# Redesigning a binder against a dinitrogenase cofactor biosynthesis domain

The target is the dinitrogenase iron-molybdenum cofactor biosynthesis domain-containing protein from Methylotuvimicrobium alcaliphilum.

Target sequence: MTMKIAVASQNRKEVTGHTGRCRKFWIYRVEHESVTGKEILELTKEQSFHETSRLEPTPLDDINVLICGGIGDGLARRLAEKNIKVLVTKMIEPDLAIEAFLKGTLKTEPIEHHEHKH

Starting binder sequence: GGNGSVSLAEKRRKIRRLLREAKRRLDQAKTDKEKKKYKDAYEELLRYEKNPDAIEDEDHNDLTVEDFFND

Folding the sequences together gives this model.
Amino acid sequence: MTMKIAVASQNRKEVTGHTGRCRKFWIYRVEHESVTGKEILELTKEQSFHETSRLEPTPLDDINVLICGGIGDGLARRLAEKNIKVLVTKMIEPDLAIEAFLKGTLKTEPIEHHEHKH
Amino acid sequence: GGNGSVSLAEKRRKIRRLLREAKRRLDQAKTDKEKKKYKDAYEELLRYEKNPDAIEDEDHNDLTVEDFFND
Repeated sequence: MTMKIAVASQNRKEVTGHTGRCRKFWIYRVEHESVTGKEILELTKEQSFHETSRLEPTPLDDINVLICGGIGDGLARRLAEKNIKVLVTKMIEPDLAIEAFLKGTLKTEPIEHHEHKH
Repeated sequence: GGNGSVSLAEKRRKIRRLLREAKRRLDQAKTDKEKKKYKDAYEELLRYEKNPDAIEDEDHNDLTVEDFFND
């Protein structure tokens, strides 16, 4: 069974901390806990999460996990509705984040909700 | 020749304006949640300053500091 893990990476070198406008994602294919492929996915402007609603398909709809440096509460909920697990990390390098994830050592940050209106 | 592309210098100048706005908001923030939001945006914009070609030409004119918030 193949798992696909996306890492938001607008500059292709570092994990990106603002996922909604991010257009470049490293896609890692994982089989039996090993990376078997890595490729860049580039969204058009119209395909970004910022420019699409939760009802519109995106090229990222078939991933299992998204790793990023930051994500808004609304987008995190949208991805959860599509059964995509979102992990927020302070790690900078995509390959190292994937390695840590596969080893079970990736430190993650909570996705905080800004629900209080005062 | 066209006049539709955005130079690296123009992208850098835009990022610097956004950095000043993010810092201004951080300095004036009243709550811990606002401070974290603006600090995170400021730090992300510093990464863009080091690599301004990560800004797509078509996005340049529309970018605001709010595009770097995760609220």

Every structure and every binding outcome below was computed from modeled complexes of the two proteins; none was measured.

## E44->H, A54->N, E56->Q and D59->S

After E44->H, A54->N, E56->Q and D59->S, the binder was predicted to show a large loss in affinity relative to the template, here the starting design. In the template, E44 on the binder's second helix hydrogen-bonded to the target's H18 and to the backbone of G17. In the loop that follows, A54 made a backbone hydrogen bond to the target's Q10 and E56 a salt bridge with K24, while D59, on the third helix, paired with R23 and K45. The variant had no reliable predicted placement, so its new contacts can't be read. Three of the four swaps removed a negative charge, two of them from beside basic target residues, which may have contributed, but the swaps came together and none can be singled out. The starting design stayed the template.

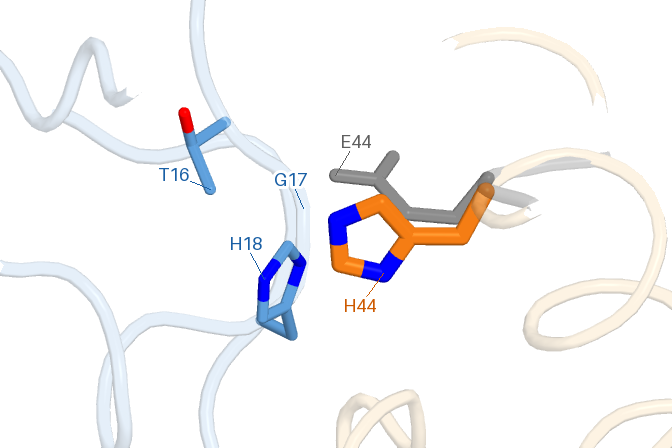
Close-up of E44->H, with the old side chain gray, the new one orange and the target's T16, G17 and H18 blue; the variant is laid onto the earlier design's pose. In every panel, a dashed line is a polar contact in that particular model; the discussion ignores those that don't recur across predictions.

## F68->Q

The binder with F68->Q was expected to bind the target far less avidly than the template. F68 lies in the binder's C-terminal loop, where its ring rested against the target's H18. With Q there, the model no longer settled on a dependable pose. This was a single swap, so the loss belongs to it. Q is polar and has no ring, and probably could not replace the aromatic contact with H18. F68 was kept.

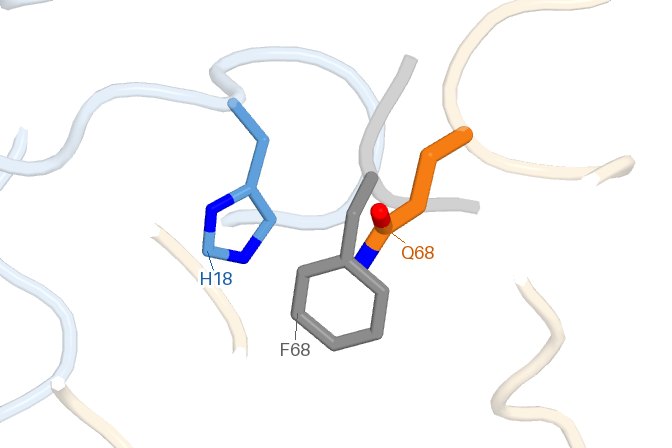
Close-up of F68->Q beside the target's H18, with the variant laid onto the earlier design's pose.

## A54->L

A54->L probably improved binding, by a plain margin in the predictions. The small A54 had touched only the target's N11, besides its backbone hydrogen bond to Q10. L54 lay against N11, K13 and E14; the bond to Q10 was no longer seen at this position, but D59 now made one to the same residue. Elsewhere, the binder's R47 came to rest on I92 and Y48 hydrogen-bonded to N11. The likely reason is size: L covers more of the target's loop than A can. L54 was carried forward into the new template.

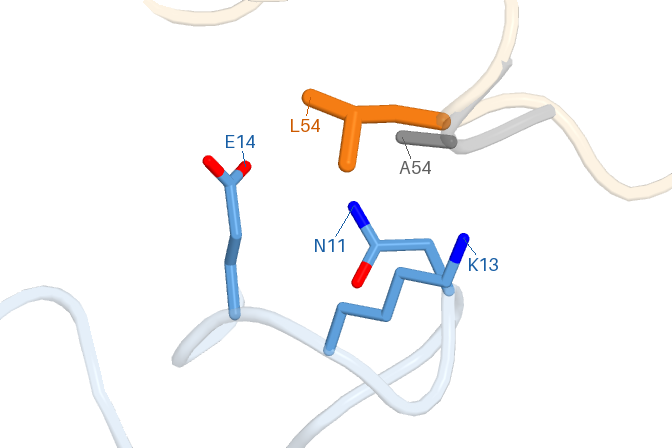
Close-up of A54->L with the target's N11, K13 and E14; the old binder is laid onto the new pose.

## R47->I, Y48->L, E66->Y and D67->Y

After R47->I, Y48->L, E66->Y and D67->Y, the binder was predicted to show a large loss in affinity relative to the template. On helix 2, R47 had formed a salt bridge with the target's E14, hydrogen-bonded to the backbone of V15 and packed against I92, while its neighbor Y48 hydrogen-bonded to N11. In the C-terminal loop, E66 held R21 through a backbone hydrogen bond and D67 paired with K45. None of this could be traced in the variant, which lacked a trustworthy pose. I47 has no charge to offer E14, a plausible part of the loss, though the four swaps can't be separated. The template was unchanged.

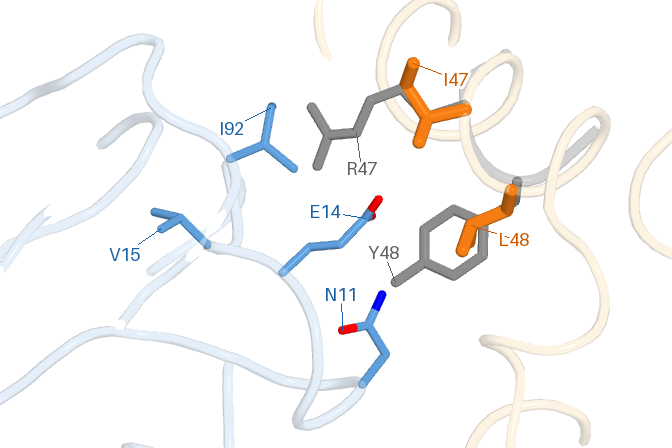
Close-up of R47->I and Y48->L with the target's N11, E14, V15 and I92; the variant is laid onto the earlier design's pose.

## E44->A, R47->E, L54->M and E56->Q

The binder with E44->A, R47->E, L54->M and E56->Q was expected to bind the target far less avidly than the template. E44 had been bonded to G17 and H18, R47 to E14 and V15, and L54 had lain on N11, K13 and E14. E56 made salt bridges with the target's R12 and K24. The variant's position on the target could not be predicted with confidence. R47->E would place a negative charge where the template had a positive one facing E14, so repulsion is a fair suspicion, but not an isolated cause. All four original residues stayed.

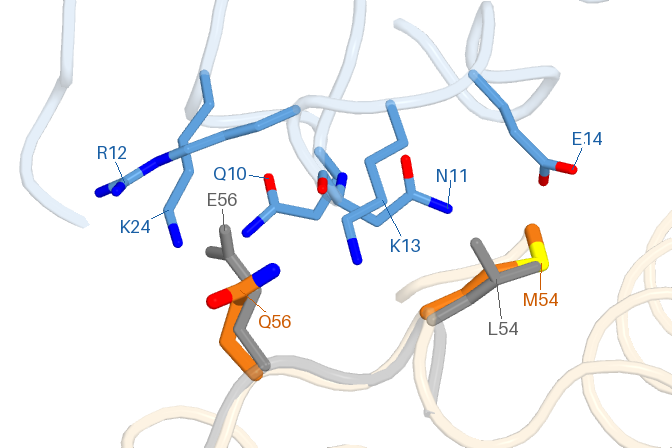
Close-up of E56->Q and L54->M with the target's Q10, N11, R12, K13, E14 and K24; the variant is laid onto the earlier design's pose.

## D71->Q

D71->Q probably impaired binding, and the predicted loss was large. D71 is the binder's last residue, and its side chain made a salt bridge with the target's R21. Q is similar in polarity but carries no charge, so it cannot form that salt bridge. The variant gave no clear binding pose, and as the only swap made, it points to the charge at this position as the likely need. D71 was retained.

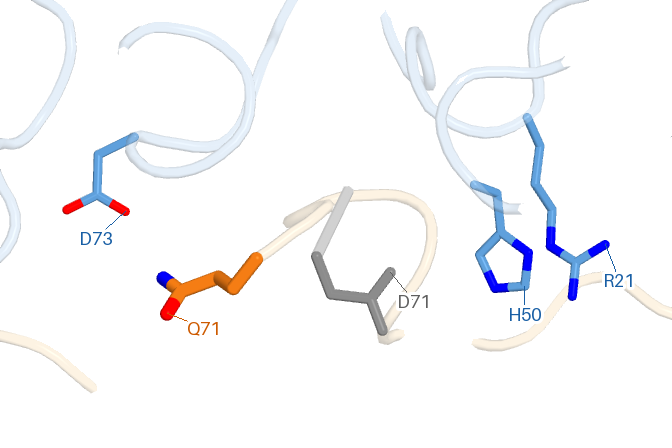
Close-up of D71->Q with the target's R21, H50 and D73.

## E10->A

After E10->A, the binder was predicted to show parity in affinity with the template. E10 sits on the first helix and had no lasting contact with the target, and neither did A10. The model did lose the packing of the binder's E44 on G17 and H18, yet the outcome hardly moved. A position away from the interface would be expected to tolerate such a swap. With no gain to keep, E10 remained.

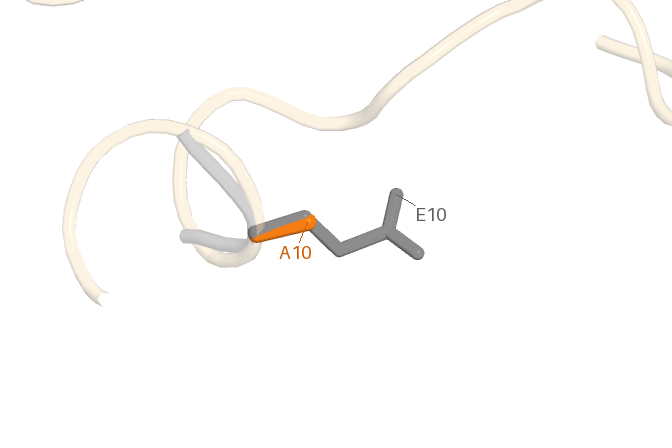
Close-up of E10->A; no target residue is close enough to be drawn.

## E44->P, L54->Q, E58->Y and F68->I

The binder with E44->P, L54->Q, E58->Y and F68->I was expected to bind the target far less avidly than the template. E44 had its hydrogen bonds to G17 and H18, L54 its packing on the N11 to E14 loop, and F68 its contact with H18. On helix 3, E58 paired with the target's R12 and K24 but also sat near E42, a like charge. No pose emerged that could be trusted. P44 has no polar side chain to replace E44's hydrogen bonds, which may account for some of the loss; the rest can't be apportioned. The template stood.

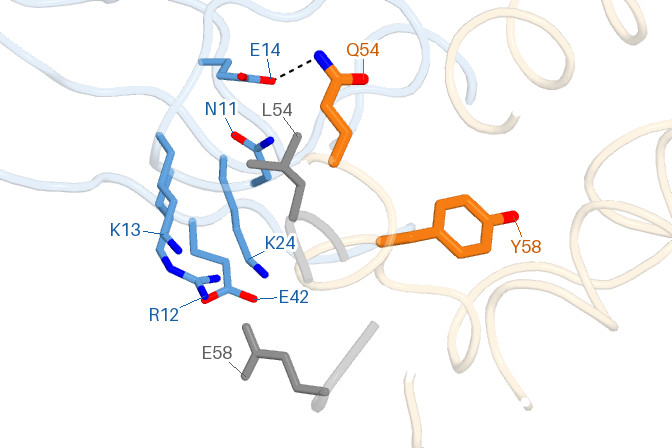
Close-up of L54->Q and E58->Y with the target's N11, R12, K13, E14, K24 and E42.

## L54->R, E66->D, F68->L and N70->H

L54->R, E66->D, F68->L and N70->H together probably impaired binding, again by a large predicted margin. Besides the roles of L54, E66 and F68 already described, N70 in the C-terminal loop hydrogen-bonded to the backbone of the target's G17 and T19 and packed on I71. The variant could not be placed convincingly. F68->L keeps a nonpolar side chain but gives up the ring facing H18, one possible weakness among four simultaneous changes. None was adopted.

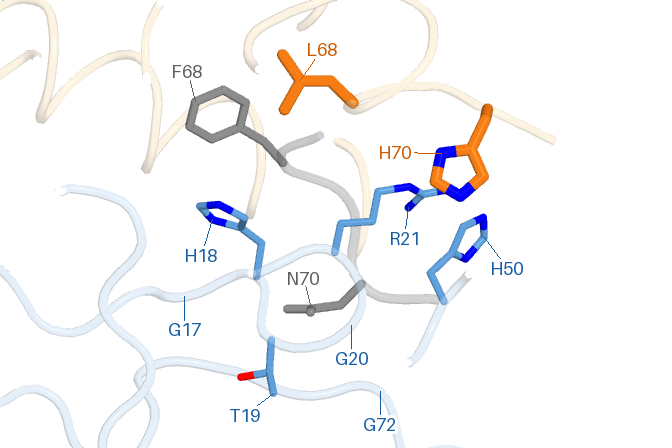
Close-up of N70->H and F68->L with the target's G17, H18, T19, G20, R21, H50 and G72; the variant is laid onto the earlier design's pose.

## I15->V

After I15->V, the binder was predicted to show a plain gain in affinity over the template. Position 15 is on helix 1 and had no steady contact with the target before or after the swap. V is slightly smaller than I and equally nonpolar, but the contacts do not explain why the prediction improved. V15 was carried forward into the new template.

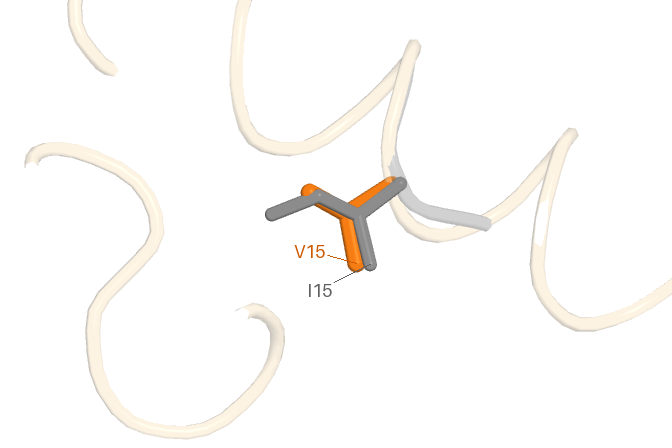
Close-up of I15->V; no target residue is close enough to be drawn.

## E58->S, D59->G, F69->E and D71->E

The binder with E58->S, D59->G, F69->E and D71->E was expected to bind the target far less avidly than the template. On helix 3, E58 made a salt bridge with the target's K24, and D59 paired with R23 and K24 while hydrogen-bonding to Q10. In the C-terminal loop, F69 gave a backbone hydrogen bond to R21, and D71 its salt bridge to the same residue. The variant's pose was too uncertain to interpret. S58 and G59 remove two negative charges near basic target residues, a likely handicap. D71->E keeps its charge, but in this company it can't be judged. The template was kept.

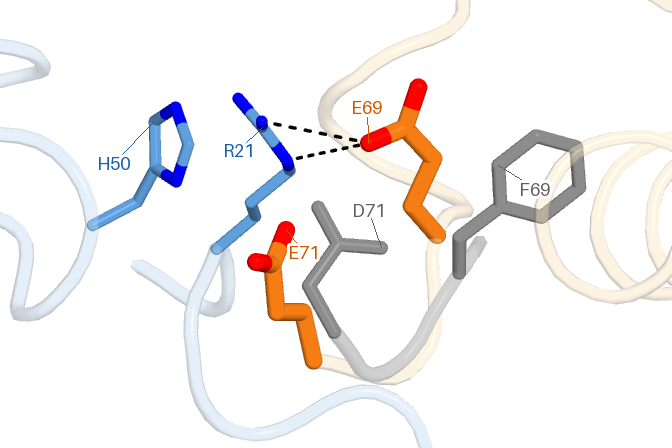
Close-up of D71->E and F69->E with the target's R21 and H50.

## E66->R

E66->R probably impaired binding, with a large predicted loss. This time the model showed what changed. E66 had made a backbone hydrogen bond to the target's R21; R66 lost it and brought its own positive charge close to that of R21. Hydrogen bonds from E44 to the backbone of G17, from R47 to V15 and from N70 to T19 disappeared as well. Repulsion between the two arginines is the simplest reading. E66 stayed.

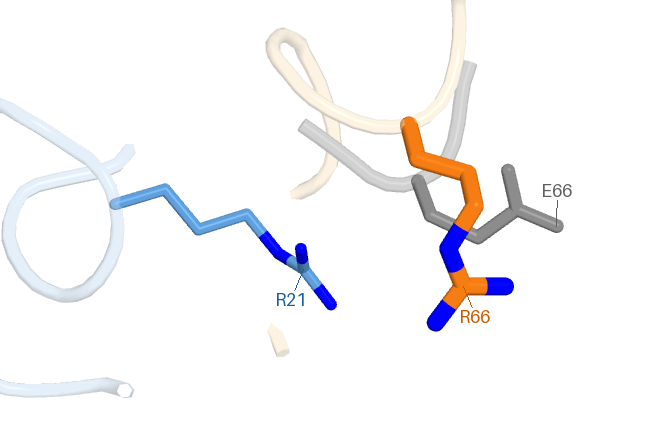
Close-up of E66->R with the target's R21.

## G2->P, Q28->E, E44->Y and D67->I

After G2->P, Q28->E, E44->Y and D67->I, the binder was predicted to show a large loss in affinity relative to the template. G2, near the N-terminus, and Q28, on helix 1, had no steady contact with the target. D67 only grazed H18 and R21, whereas E44 hydrogen-bonded to G17 and H18. The variant had no pose firm enough to examine. Y44 lacks the charge of E44 and is much bulkier, which makes it a natural suspect, though not a proven one. The template did not change.

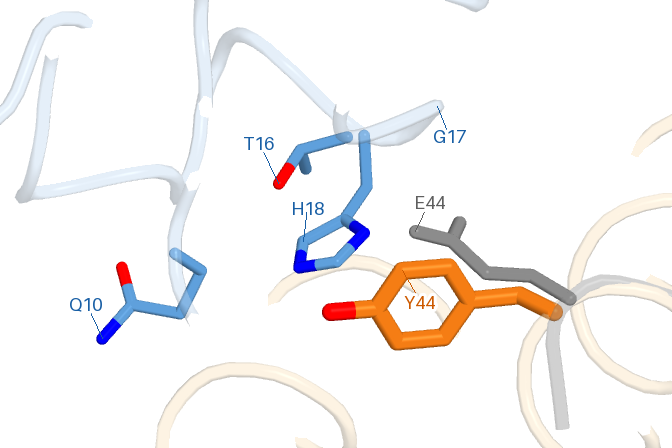
Close-up of E44->Y with the target's Q10, T16, G17 and H18; the variant is laid onto the earlier design's pose.

## R47->Q, E56->T, F69->G and N70->V

The binder with R47->Q, E56->T, F69->G and N70->V was expected to bind the target far less avidly than the template. The swaps touched R47's salt bridge with E14, E56's with R12 and K24, F69's backbone hydrogen bond to R21, and N70's hydrogen bonds to the backbone of G17 and T19. The model could not say where the variant would sit. Q47 and T56 are both uncharged, so lost salt bridges may be part of the answer, but the swaps can't be disentangled. All four were dropped.

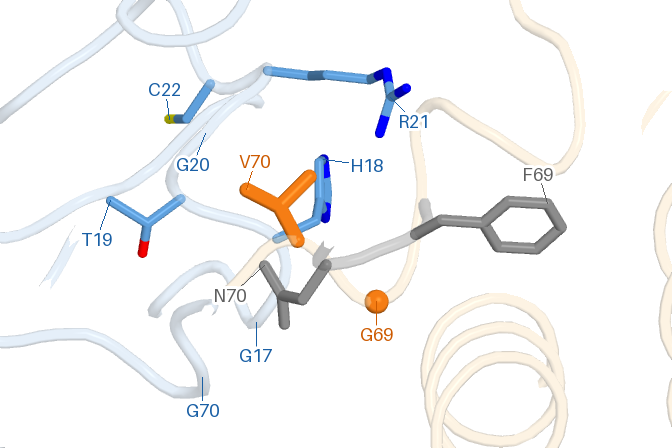
Close-up of N70->V and F69->G with the target's G17, H18, T19, G20, R21, C22 and G70; the variant is laid onto the earlier design's pose.

## D71->L

D71->L probably impaired binding, by a large margin in the predictions. D71 still held the target's R21 by a salt bridge in the template. L is nonpolar and cannot pair with R21, and the variant had no credible pose. Like the Q tried here earlier, L lacks the negative charge, which remains the likeliest explanation for both. D71 was kept.

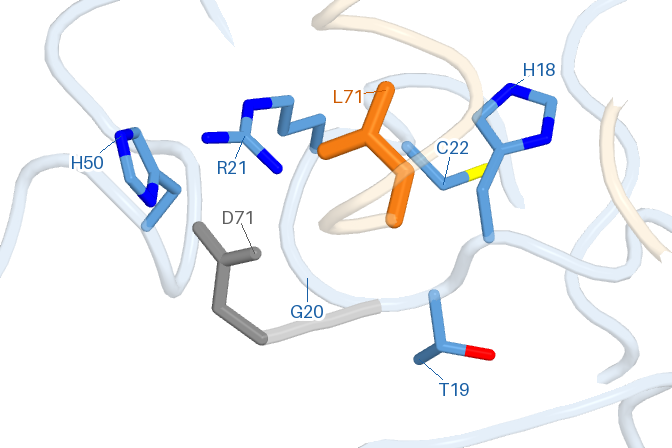
Close-up of D71->L with the target's H18, T19, G20, R21, C22 and H50; the variant is laid onto the earlier design's pose.

## F69->A

After F69->A, the binder was predicted to show a plain loss in affinity relative to the template. The contact recorded for F69 was a backbone hydrogen bond to the target's R21. In the variant that bond was gone, and A69 made only a glancing contact with H18. Since A also has a backbone, the bond was not ruled out chemically; perhaps the larger F helps hold the loop in place. F69 stayed.

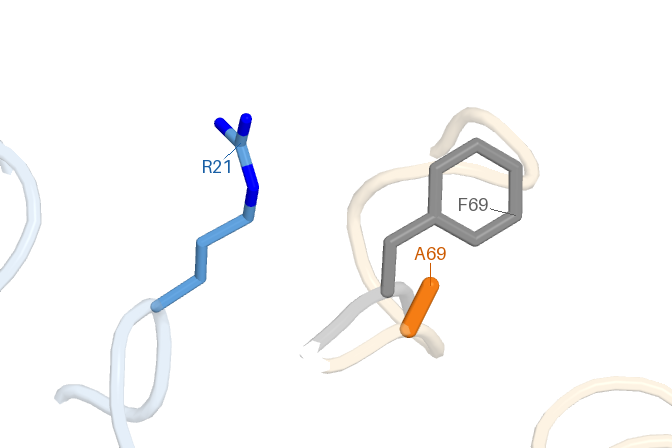
Close-up of F69->A with the target's R21.

## L54->S

The binder with L54->S was expected to bind the target less avidly than the template, a plain loss. L54 had packed on the target's N11 and K13; S54 reached only N11. The hydrogen bond from Y48 to N11 and the packing of E56 on R12 were also lost. S is smaller and more polar than L, so it probably covers this loop less well. L54 was retained.

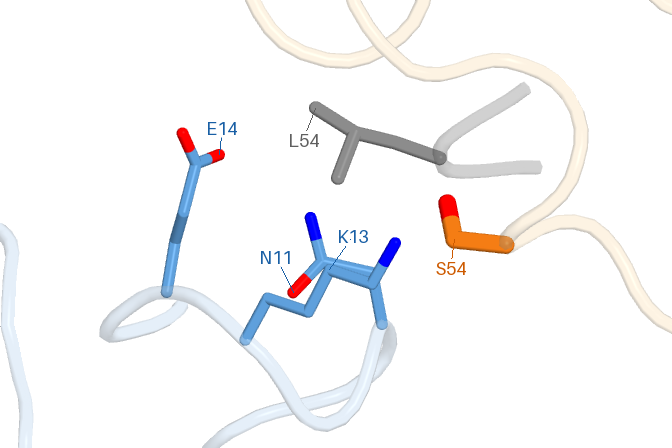
Close-up of L54->S with the target's N11, K13 and E14.

## G2->P, Q28->K, E58->K and D67->S

G2->P, Q28->K, E58->K and D67->S together probably improved binding, by a plain predicted margin. P2 and K28 had no steady contact with the target, just like the residues they replaced, and S67 grazed H18 and R21 as D67 had. At position 58 the charges traded partners: E58 had paired with K24 and sat near E42, while K58 paired with E42 and sat near K24. That exchanges one attraction and one repulsion for another, so the contacts don't clearly explain the gain, and no single swap can claim it. All four were carried forward.

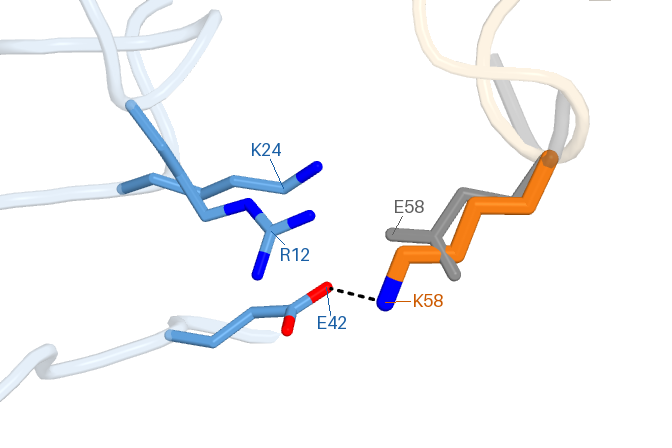
Close-up of E58->K with the target's R12, K24 and E42.

## The final design

This last variant was the best overall, with a large predicted improvement over the starting design and a confidently modeled interface. It carries G2->P, I15->V, Q28->K, A54->L, E58->K and D67->S.

Final binder sequence: GPNGSVSLAEKRRKVRRLLREAKRRLDKAKTDKEKKKYKDAYEELLRYEKNPDLIEDKDHNDLTVESFFND

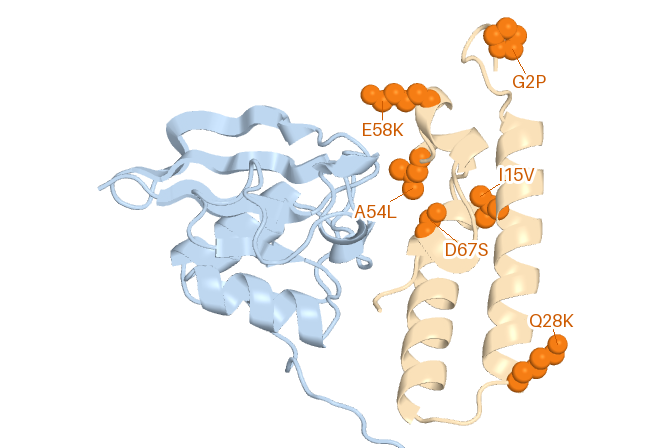
The whole final complex, with the target pale blue, the binder pale orange and the side chains that differ from the start shown as orange spheres.

## What this target wants from a binder

The predictions favor a negative charge at the binder's C-terminus, where D71 pairs with the target's R21. Neutral Q and L each failed there alone; E was tried only in a group, so it remains open. Nearby, E66 and F69 reach R21 through their backbones. A positive side chain at 66 is best avoided, and F69 is preferable to A. At 68, an aromatic ring suits H18: Q lost heavily alone, and I and L appeared only in losing groups.

Position 54 favors a nonpolar side chain large enough to cover the loop around N11 and K13. L did better than A or S in direct comparisons, while N, M, Q and R were never tested alone.

The case is more tentative for E44 against G17 and H18, R47 against E14, Y48 against N11, E56 against R12 and K24, D59 against Q10 and K24, and N70 against G17 and T19. Their replacements always came in losing groups, so keeping these charged or hydrogen-bonding side chains is the cautious choice. Position 58 lies between K24 and E42, and either E or K can find a partner there. Away from the interface, E10 tolerated A and V15 was favored over I, a reminder that contacts alone do not account for every predicted gain.